The starting design is a nanobody modelled against a polymerase nucleotidyl transferase domain-containing protein from Bacillota.

Target sequence, possibly a single domain of that protein: MLSIKEIKNTTHKIAPNYPIKRVLLFGSYALGNANELSDVDLLVEFFENPISLFELAGFNEELREALKVSVDTVKLPLKKSSLINIDKVVSLYEQ

Starting nanobody: QVQLQESGGGLVQAGGSLRLSCAASGSIDSNYLVGWYRQAPGKEREQVAGILDDIILGYADSVKGRFTISRDNDTVYLQMNSLKPEDTAVYYCAANNTSRDDPGSGFDYWGQGTQVTVSS

Predicted complex (target, then binder):
């Protein structure tokens, strides 16, 4: 089972290759109740520049390959129709 | 160490408005997630809204369009408009230090709660 520290270390290696301002962990890994089927759930804030869907997908895939666990990325800022149950958030990376 | 204090609750008629405040006695700058929760008698506590730094993370469907979360330095607000009797509950603010990387359920800090009662 991945630890938050392993996720954080891997994120620090990969995130600098992308125009990412901040990466936040939420969901089961942040809460400590993840199992083998759980995704790593991330909120990702990019700098205010235009962002390509290929860059978001590239970050997601590179992180998935390194962690060997499915990664679900949600781009910040959230759309007004989104609802996130946020009991705990852990900062993984900030440029 | 952060201590949270809610204020602004009270009795209001349906259709009215209230503004709740959550004042922190410590720093709750960009590293803190602050949420508003509510608990009606006999019901489980439910998340109402959340804000991280200046980023609104969302609202419960039951309050969307009526409630607005905002932040001014160490104070987080919940503006409640078009209040309904079903909004009657104790409202809590809670804060999570996002710089901590130990896993765990729940928020690090909770306020004492403020009662909101909406009469028909």
């Amino acid at each position: 089972m991945l630890s938050i520290k392993e996720i954080k270390n891997t994120t620090h290696k990969i995130a600098p290759n992308y125009p990412i301002k901040r990466v936040l962990l939420f969901g089961s890994y942040a809460l400590g109740n993840a199992n083998e089927l759980s995704d790593v759930d991330l909120l990702v804030e990019f700098f205010e520049n235009p962002i390509s869907l290929f860059e978001l997908a590239g970050f997601n895939e590179e992180l998935r390959e390194a962690l060997k666990v499915s990664v679900d990325t949600v781009k910040l800022p959230l759309k007004k129709s989104s609802l996130i149950n946020i009991d705990k958030v852990v900062s993984l990376y900030e440029q | 160490q952060v201590q949270l204090q809610e204020s602004g609750g009270g009795l209001v008629q349906a259709g009215g408005s209230l503004r709740l405040s959550c004042a922190a006695s410590g720093s709750i700058d960009s590293n803190y997630l602050v949420g508003w929760y509510r608990q009606a008698p006999g019901k489980e506590r439910e998340q109402v809204a959340g804000i991280l730094d200046d980023i609104i993370l969302g609202y419960a469907d039951s309050v969307k369009g009526r409630f607005t979360i905002s932040r001014d330095n160490d104070t987080v607000y919940l503006q409640m408009n078009s209040l309904k009797p079903e909004d009657t509950a104790v409202y809590y603010c809670a804060a999570n230090n996002t710089s901590r990387d130990d896993p765990g359920s729940g928020f690090d800090y909770w306020g004492q709660g403020t009662q909101v009662t909406v009469s028909s």

Residues are numbered sequentially along each chain, not by an antibody scheme. All structures and binding outcomes here are computed by a model, and none has been measured.

The nanobody lies along a target loop that runs from Leu76 to Val89. From CDR1, Leu33 packs on target Ile86 and Val89. In CDR2, Leu52, Ile55 and Leu57 cover target Leu24, Leu76, Leu78 and Ile86, while Asp53 forms a salt bridge with target Arg22. Framework residues Tyr37, Gln47 and Lys64 make hydrogen bonds to the loop. CDR3 pairs its backbone with the target strand at Ser91 and reaches the helical residues Ile4, Lys5, Ala30 and Leu31. Each mutant carries one mutation in the nanobody and is compared with the reference, the best design so far, which is initially the starting design.

Asp53Gln, in CDR2, is predicted to be neutral. The salt bridge with target Arg22 becomes a hydrogen bond to the same residue, and the nanobody's Thr98 loses its packing on target Val90. An uncharged polar partner appears to serve the arginine about as well as an acid does. The reference keeps Asp53.

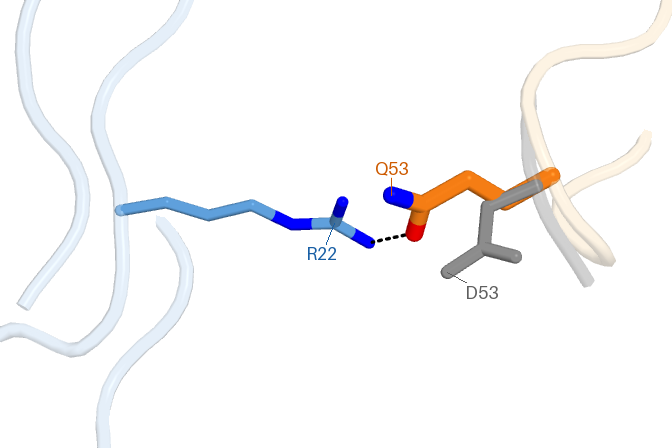
Asp53Gln beside target Arg22, with the old side chain in gray, the new one in orange and target residues in blue. These views use one predicted model apiece and draw its polar contacts as dashes; the text follows the consensus of the predictions, so the two can differ.

Thr98Ile, in CDR3, is not expected to change affinity and is set aside. Isoleucine retains the backbone hydrogen bond with target Ser91 and the packing on Val89, and rests on Ser91 instead of Val90. Elsewhere, Asp101 gains a salt bridge with target Lys8, while several contacts lapse, including the bond from Tyr37 to target Asp87. Both residues are β-branched, a shape that suits strand pairing, which may make them interchangeable here.

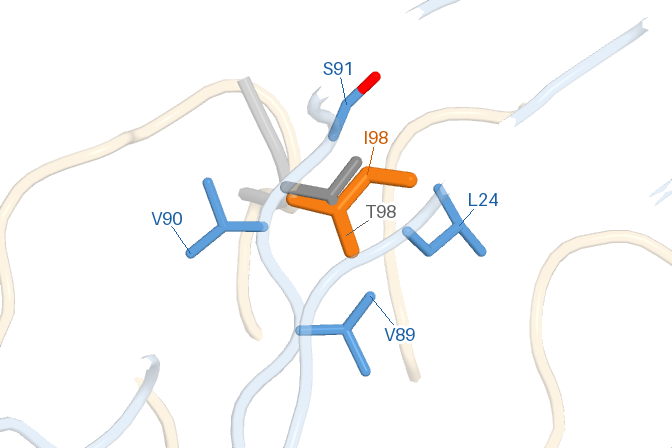
Thr98Ile with target Leu24, Val89, Val90 and Ser91.

With Arg100Lys, also in CDR3, the nanobody is about as likely to bind as before, by the model. Either side chain only grazes target Val90, and the positive charge is conserved, so the interface has little to respond to. Arginine stays.

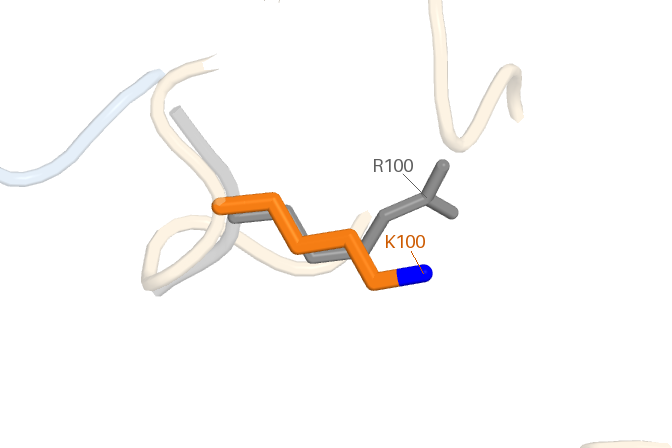
Arg100Lys, with no target residue near enough to be drawn.

Asp102Glu leaves predicted affinity essentially unchanged and is not adopted. This CDR3 residue bonds to target Lys88 through its backbone, which a longer acidic side chain need not disturb. The salt bridge between Asp101 and target Lys8 appears again, without evident benefit.

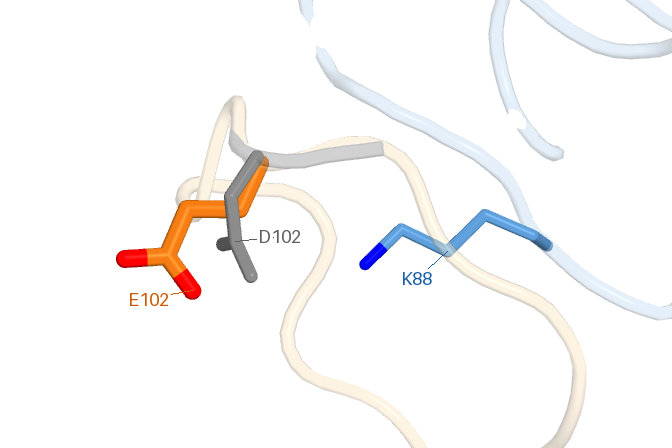
Asp102Glu next to target Lys88.

Leu57Ile gives an equivalent predicted binder, so CDR2 keeps its leucine. Leucine packs on both Leu78 and Ile86 of the target, whereas isoleucine holds only Ile86, and Asp101 once more pairs with target Lys8. This hydrophobic patch seems to tolerate a change in branching.

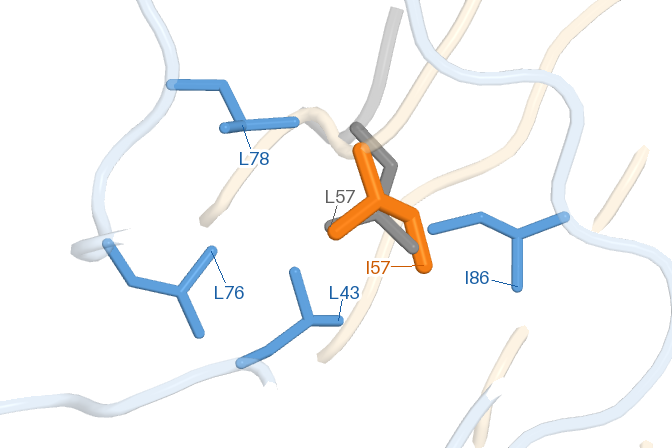
Leu57Ile among target Leu43, Leu76, Leu78 and Ile86.

Ser105Ile, in CDR3, is predicted to be neutral and is not retained. Isoleucine merely brushes target Leu31, as serine does, and Asn96 stops packing on target Lys88. The added hydrophobic bulk apparently finds no surface to bury itself against.

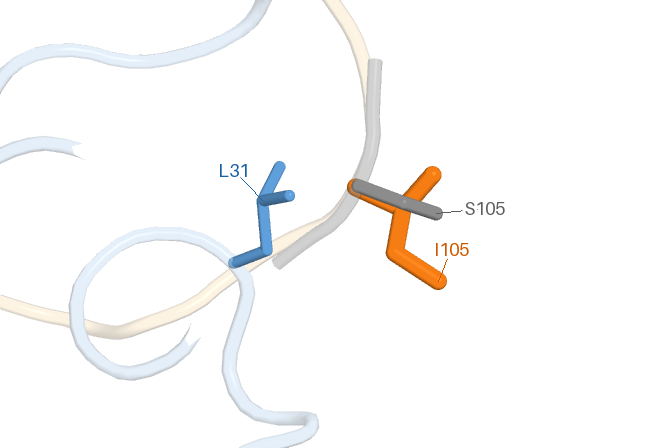
Ser105Ile near target Leu31.

Ser105Pro is expected to enhance affinity, and this mutant becomes the reference. The contacts do not explain the gain: proline also only skims target Leu31, and the same Asn96 packing is lost. Since isoleucine brings no advantage, a plausible cause is proline's restricted backbone, which could hold CDR3 in its bound shape.

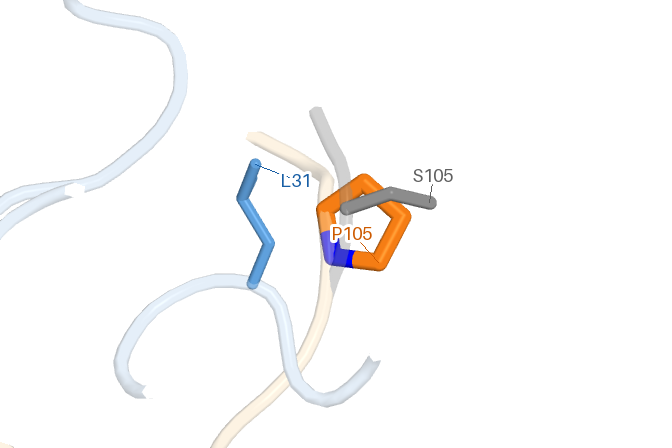
Ser105Pro near target Leu31.

Pro103Ser is expected to be a weaker binder and is rejected. Proline packs on target Ile4, whereas serine makes only glancing contact with Ile4, Tyr29, Ala30 and Gly32. The adjacent CDR3 residues lose backbone hydrogen bonds, Asp102 to target Lys88 and Gly104 to target Ala30, and Gln47 comes off target Ile86. The ring probably supplies both a nonpolar contact and a turn that positions its neighbours.

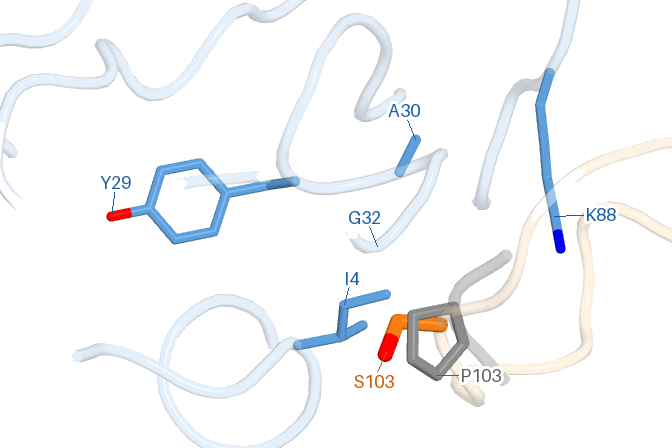
Pro103Ser with target Ile4, Tyr29, Ala30, Gly32 and Lys88.

For Ser99Asn, the model sees no real difference in the likelihood of binding. Serine lies at the fringe of target Lys8, and asparagine adds only a faint contact with Ser91. Neither small polar residue engages the target firmly from this CDR3 position, and serine remains.

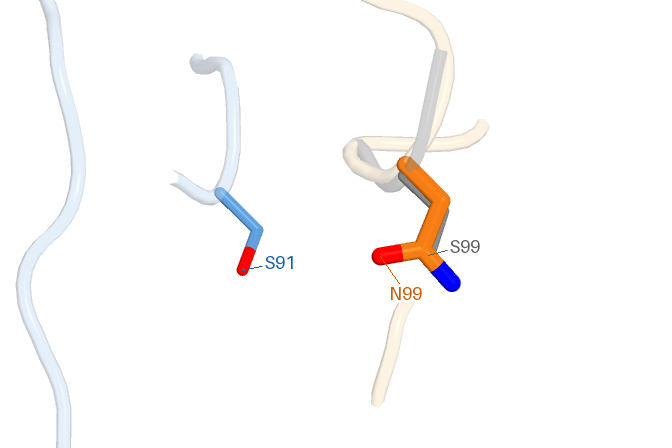
Ser99Asn beside target Ser91.

Ile51Gly, in CDR2, is predicted to be neutral, leaving the reference unchanged. Neither residue has a steady contact with the target, although the surroundings shift. Leu33 gains packing on target Asp87 and Lys88, Gln47 moves from target Ile86 to Ile84, Leu57 leaves Ile86, and Lys64 releases target Ser81. These gains and losses may roughly cancel.

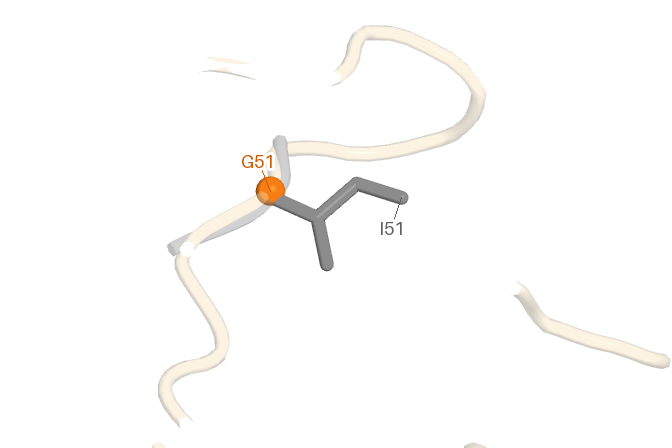
Ile51Gly, with no target residue close enough to appear.

Leu33Ile, in CDR1, makes a better predicted binder and is carried forward. In the reference, leucine packs only on target Val89, while isoleucine reaches Ile86 as well. Gln47 and Asn96 gain hydrogen bonds to the target backbone at Ile84 and Asp87, respectively, and Asp101 pairs with target Lys8. The links from Asp53 to target Arg22 and from Lys64 to target Ser81 are lost. A β-branched side chain may seat the target loop more favourably against the nanobody.

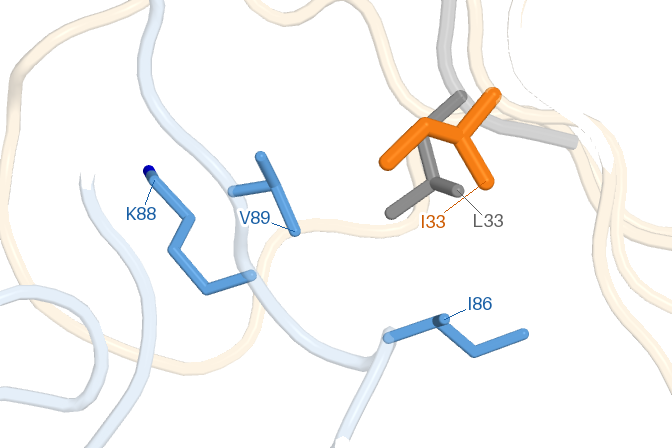
Leu33Ile with target Ile86, Lys88 and Val89.

Pro105Asp is expected to reduce affinity, so proline stays. Its light contacts with target Leu31 and Asp87 disappear, along with the salt bridge from Asp102 to target Lys88 and the backbone bond from Gly106 to target Asp87. Removing the ring probably loosens CDR3, and a negative charge near the target's Asp87 may add repulsion.

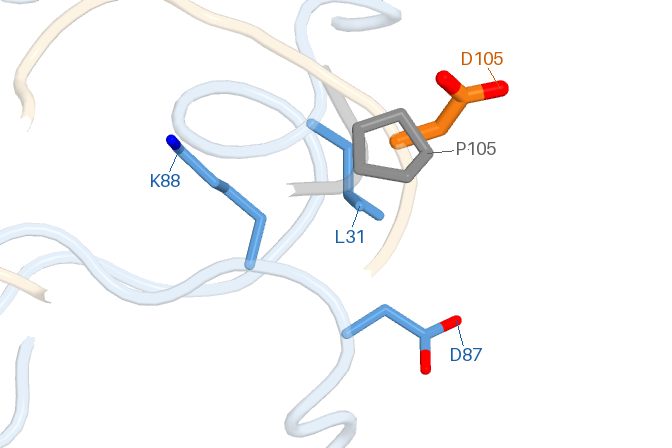
Pro105Asp with target Leu31, Asp87 and Lys88.

Ile56Tyr, in CDR2, is predicted to be deleterious and is discarded. Isoleucine hardly reaches target Leu78, whereas tyrosine bonds to its backbone and packs on both Leu78 and Lys79. However, framework Gln47 loses its packing on target Leu83 and Ile86 and its hydrogen bond to Ile84. The large ring may secure one part of the target loop at the cost of displacing a more valuable part.

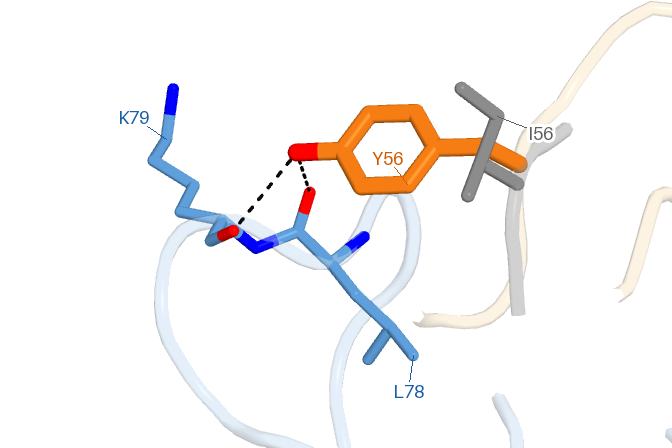
Ile56Tyr against target Leu78 and Lys79.

Asn96Gln, in CDR3, is expected to be a stronger binder and becomes the new reference. Asparagine bonds to the target backbone at Asp87. Glutamine instead bonds to the backbone at Ile86 and Val89 and packs on Lys88, while the backbone of Gly104 gains a bond to that lysine. The extra methylene seems to give the amide enough reach to bridge this stretch of the loop.

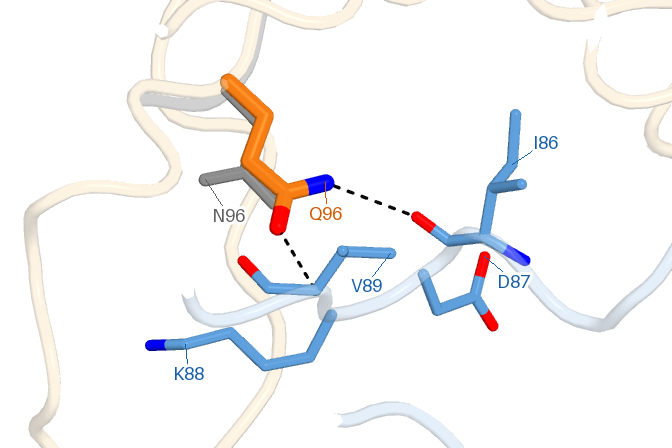
Asn96Gln with target Ile86, Asp87, Lys88 and Val89.

Ile33Val is predicted to be neutral, and isoleucine is kept. In the current reference, Ile33 packs only on target Val89, and valine preserves that contact. This fits the idea that β-branching matters more than length at this CDR1 position.

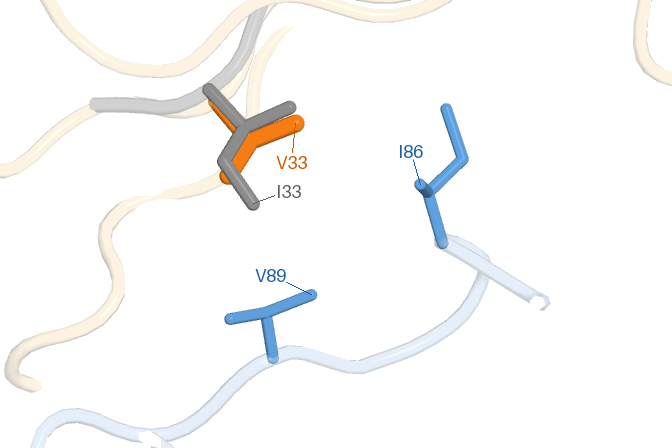
Ile33Val beside target Ile86 and Val89.

Thr98Tyr is less likely to bind, by the model, and is not taken up. Tyrosine keeps the backbone pairing with target Ser91 and the packing on Val89, gives up Val90, and extends to pack on Leu24 and bond to Arg22. Asp53 regains its salt bridge with that arginine. Gln47, though, trades its bonds to the target backbone at Ile84 and Ile86 for one to Asp87. Given that isoleucine is tolerated here, the bulkier ring probably shifts the nanobody and weakens its hold on the loop.

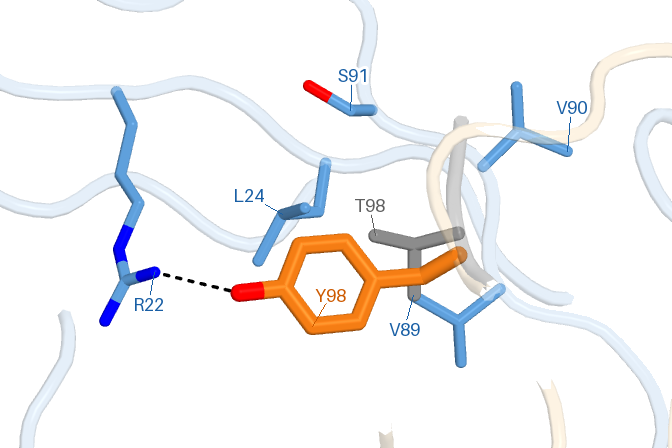
Thr98Tyr with target Arg22, Leu24, Val89, Val90 and Ser91.

Gly106Tyr, in CDR3, yields a poorer predicted binder, so glycine remains. The backbone bond with target Asp87 survives, but the ring adds no contact of its own. Tyr37 gains packing on target Ile86, while Gly104 loses its bond to target Lys88. Glycine may allow a backbone conformation that a large side chain strains.

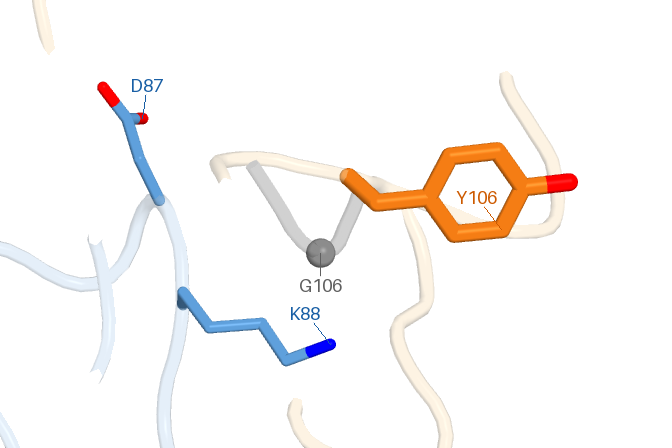
Gly106Tyr near target Asp87 and Lys88.

Arg100Trp is expected to reduce affinity and is rejected. It removes a positive charge lying close to target Lys88, and the backbone at this position now bonds to that lysine. Yet Tyr37 loses its bond to target Asp87, Gln47 loses its bond to target Ile84, and Gln96 switches from the backbone of target Ile86 to that of Asp87. As lysine is tolerated, a flexible polar side chain may suit this position better than a rigid indole, despite the nearby like charge.

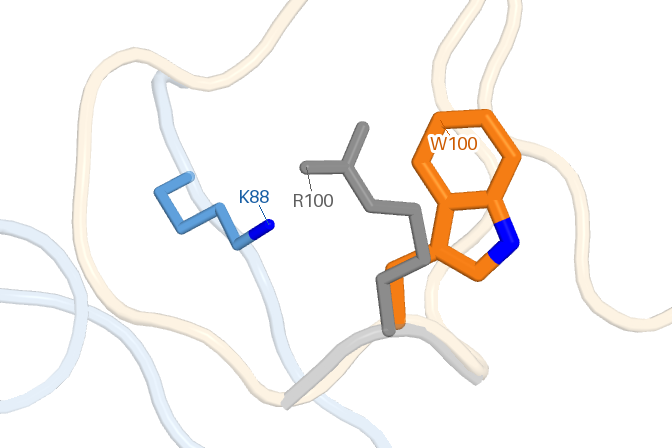
Arg100Trp beside target Lys88.

The best design overall combines Leu33Ile, Asn96Gln and Ser105Pro. It is expected to be a far stronger binder than the starting design, and its interface is modelled with confidence.

Final nanobody: QVQLQESGGGLVQAGGSLRLSCAASGSIDSNYIVGWYRQAPGKEREQVAGILDDIILGYADSVKGRFTISRDNDTVYLQMNSLKPEDTAVYYCAAQNTSRDDPGPGFDYWGQGTQVTVSS

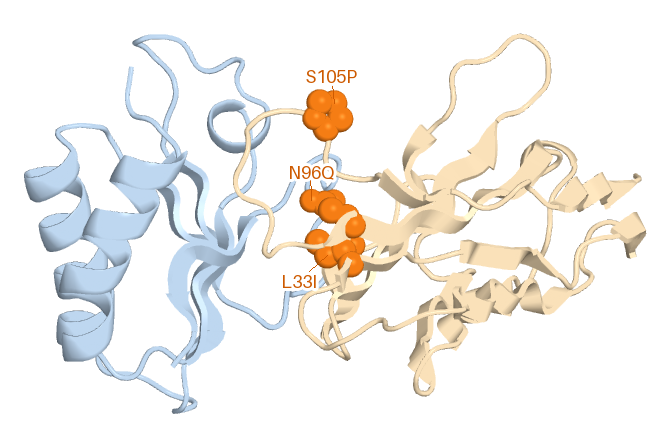
The final complex, with the target in pale blue, the nanobody in pale orange and side chains that differ from the start as orange spheres.

The predictions favour a binder that grips the target from Leu83 to Ser91, largely through the target's backbone. On the nanobody, this calls for glutamine at 47 and 96 to bond to that backbone, Tyr37 to meet target Asp87, and a compact β-branched residue at 98 to pair with target Ser91. The hydrophobic surface is best matched by aliphatic side chains: isoleucine or valine at 33 against target Val89, leucine or isoleucine at 57 against target Ile86, and Leu52 and Ile55 over target Leu24 and Leu76. In CDR3, the model prefers proline at 103 and 105 and glycine at 106, a pattern that appears to present the backbone to target Ala30, Leu31, Asp87 and Lys88. Acids at 101 and 102 complement target Lys8 and Lys88, although the salt bridge to Arg22 seems dispensable.

The predictions disfavour replacing Pro103 with serine or Pro105 with aspartate, and placing large aromatic residues at 56, 98, 100 or 106. Such rings can make new local contacts, but each one tried comes with a loss of hydrogen bonding elsewhere along the target loop.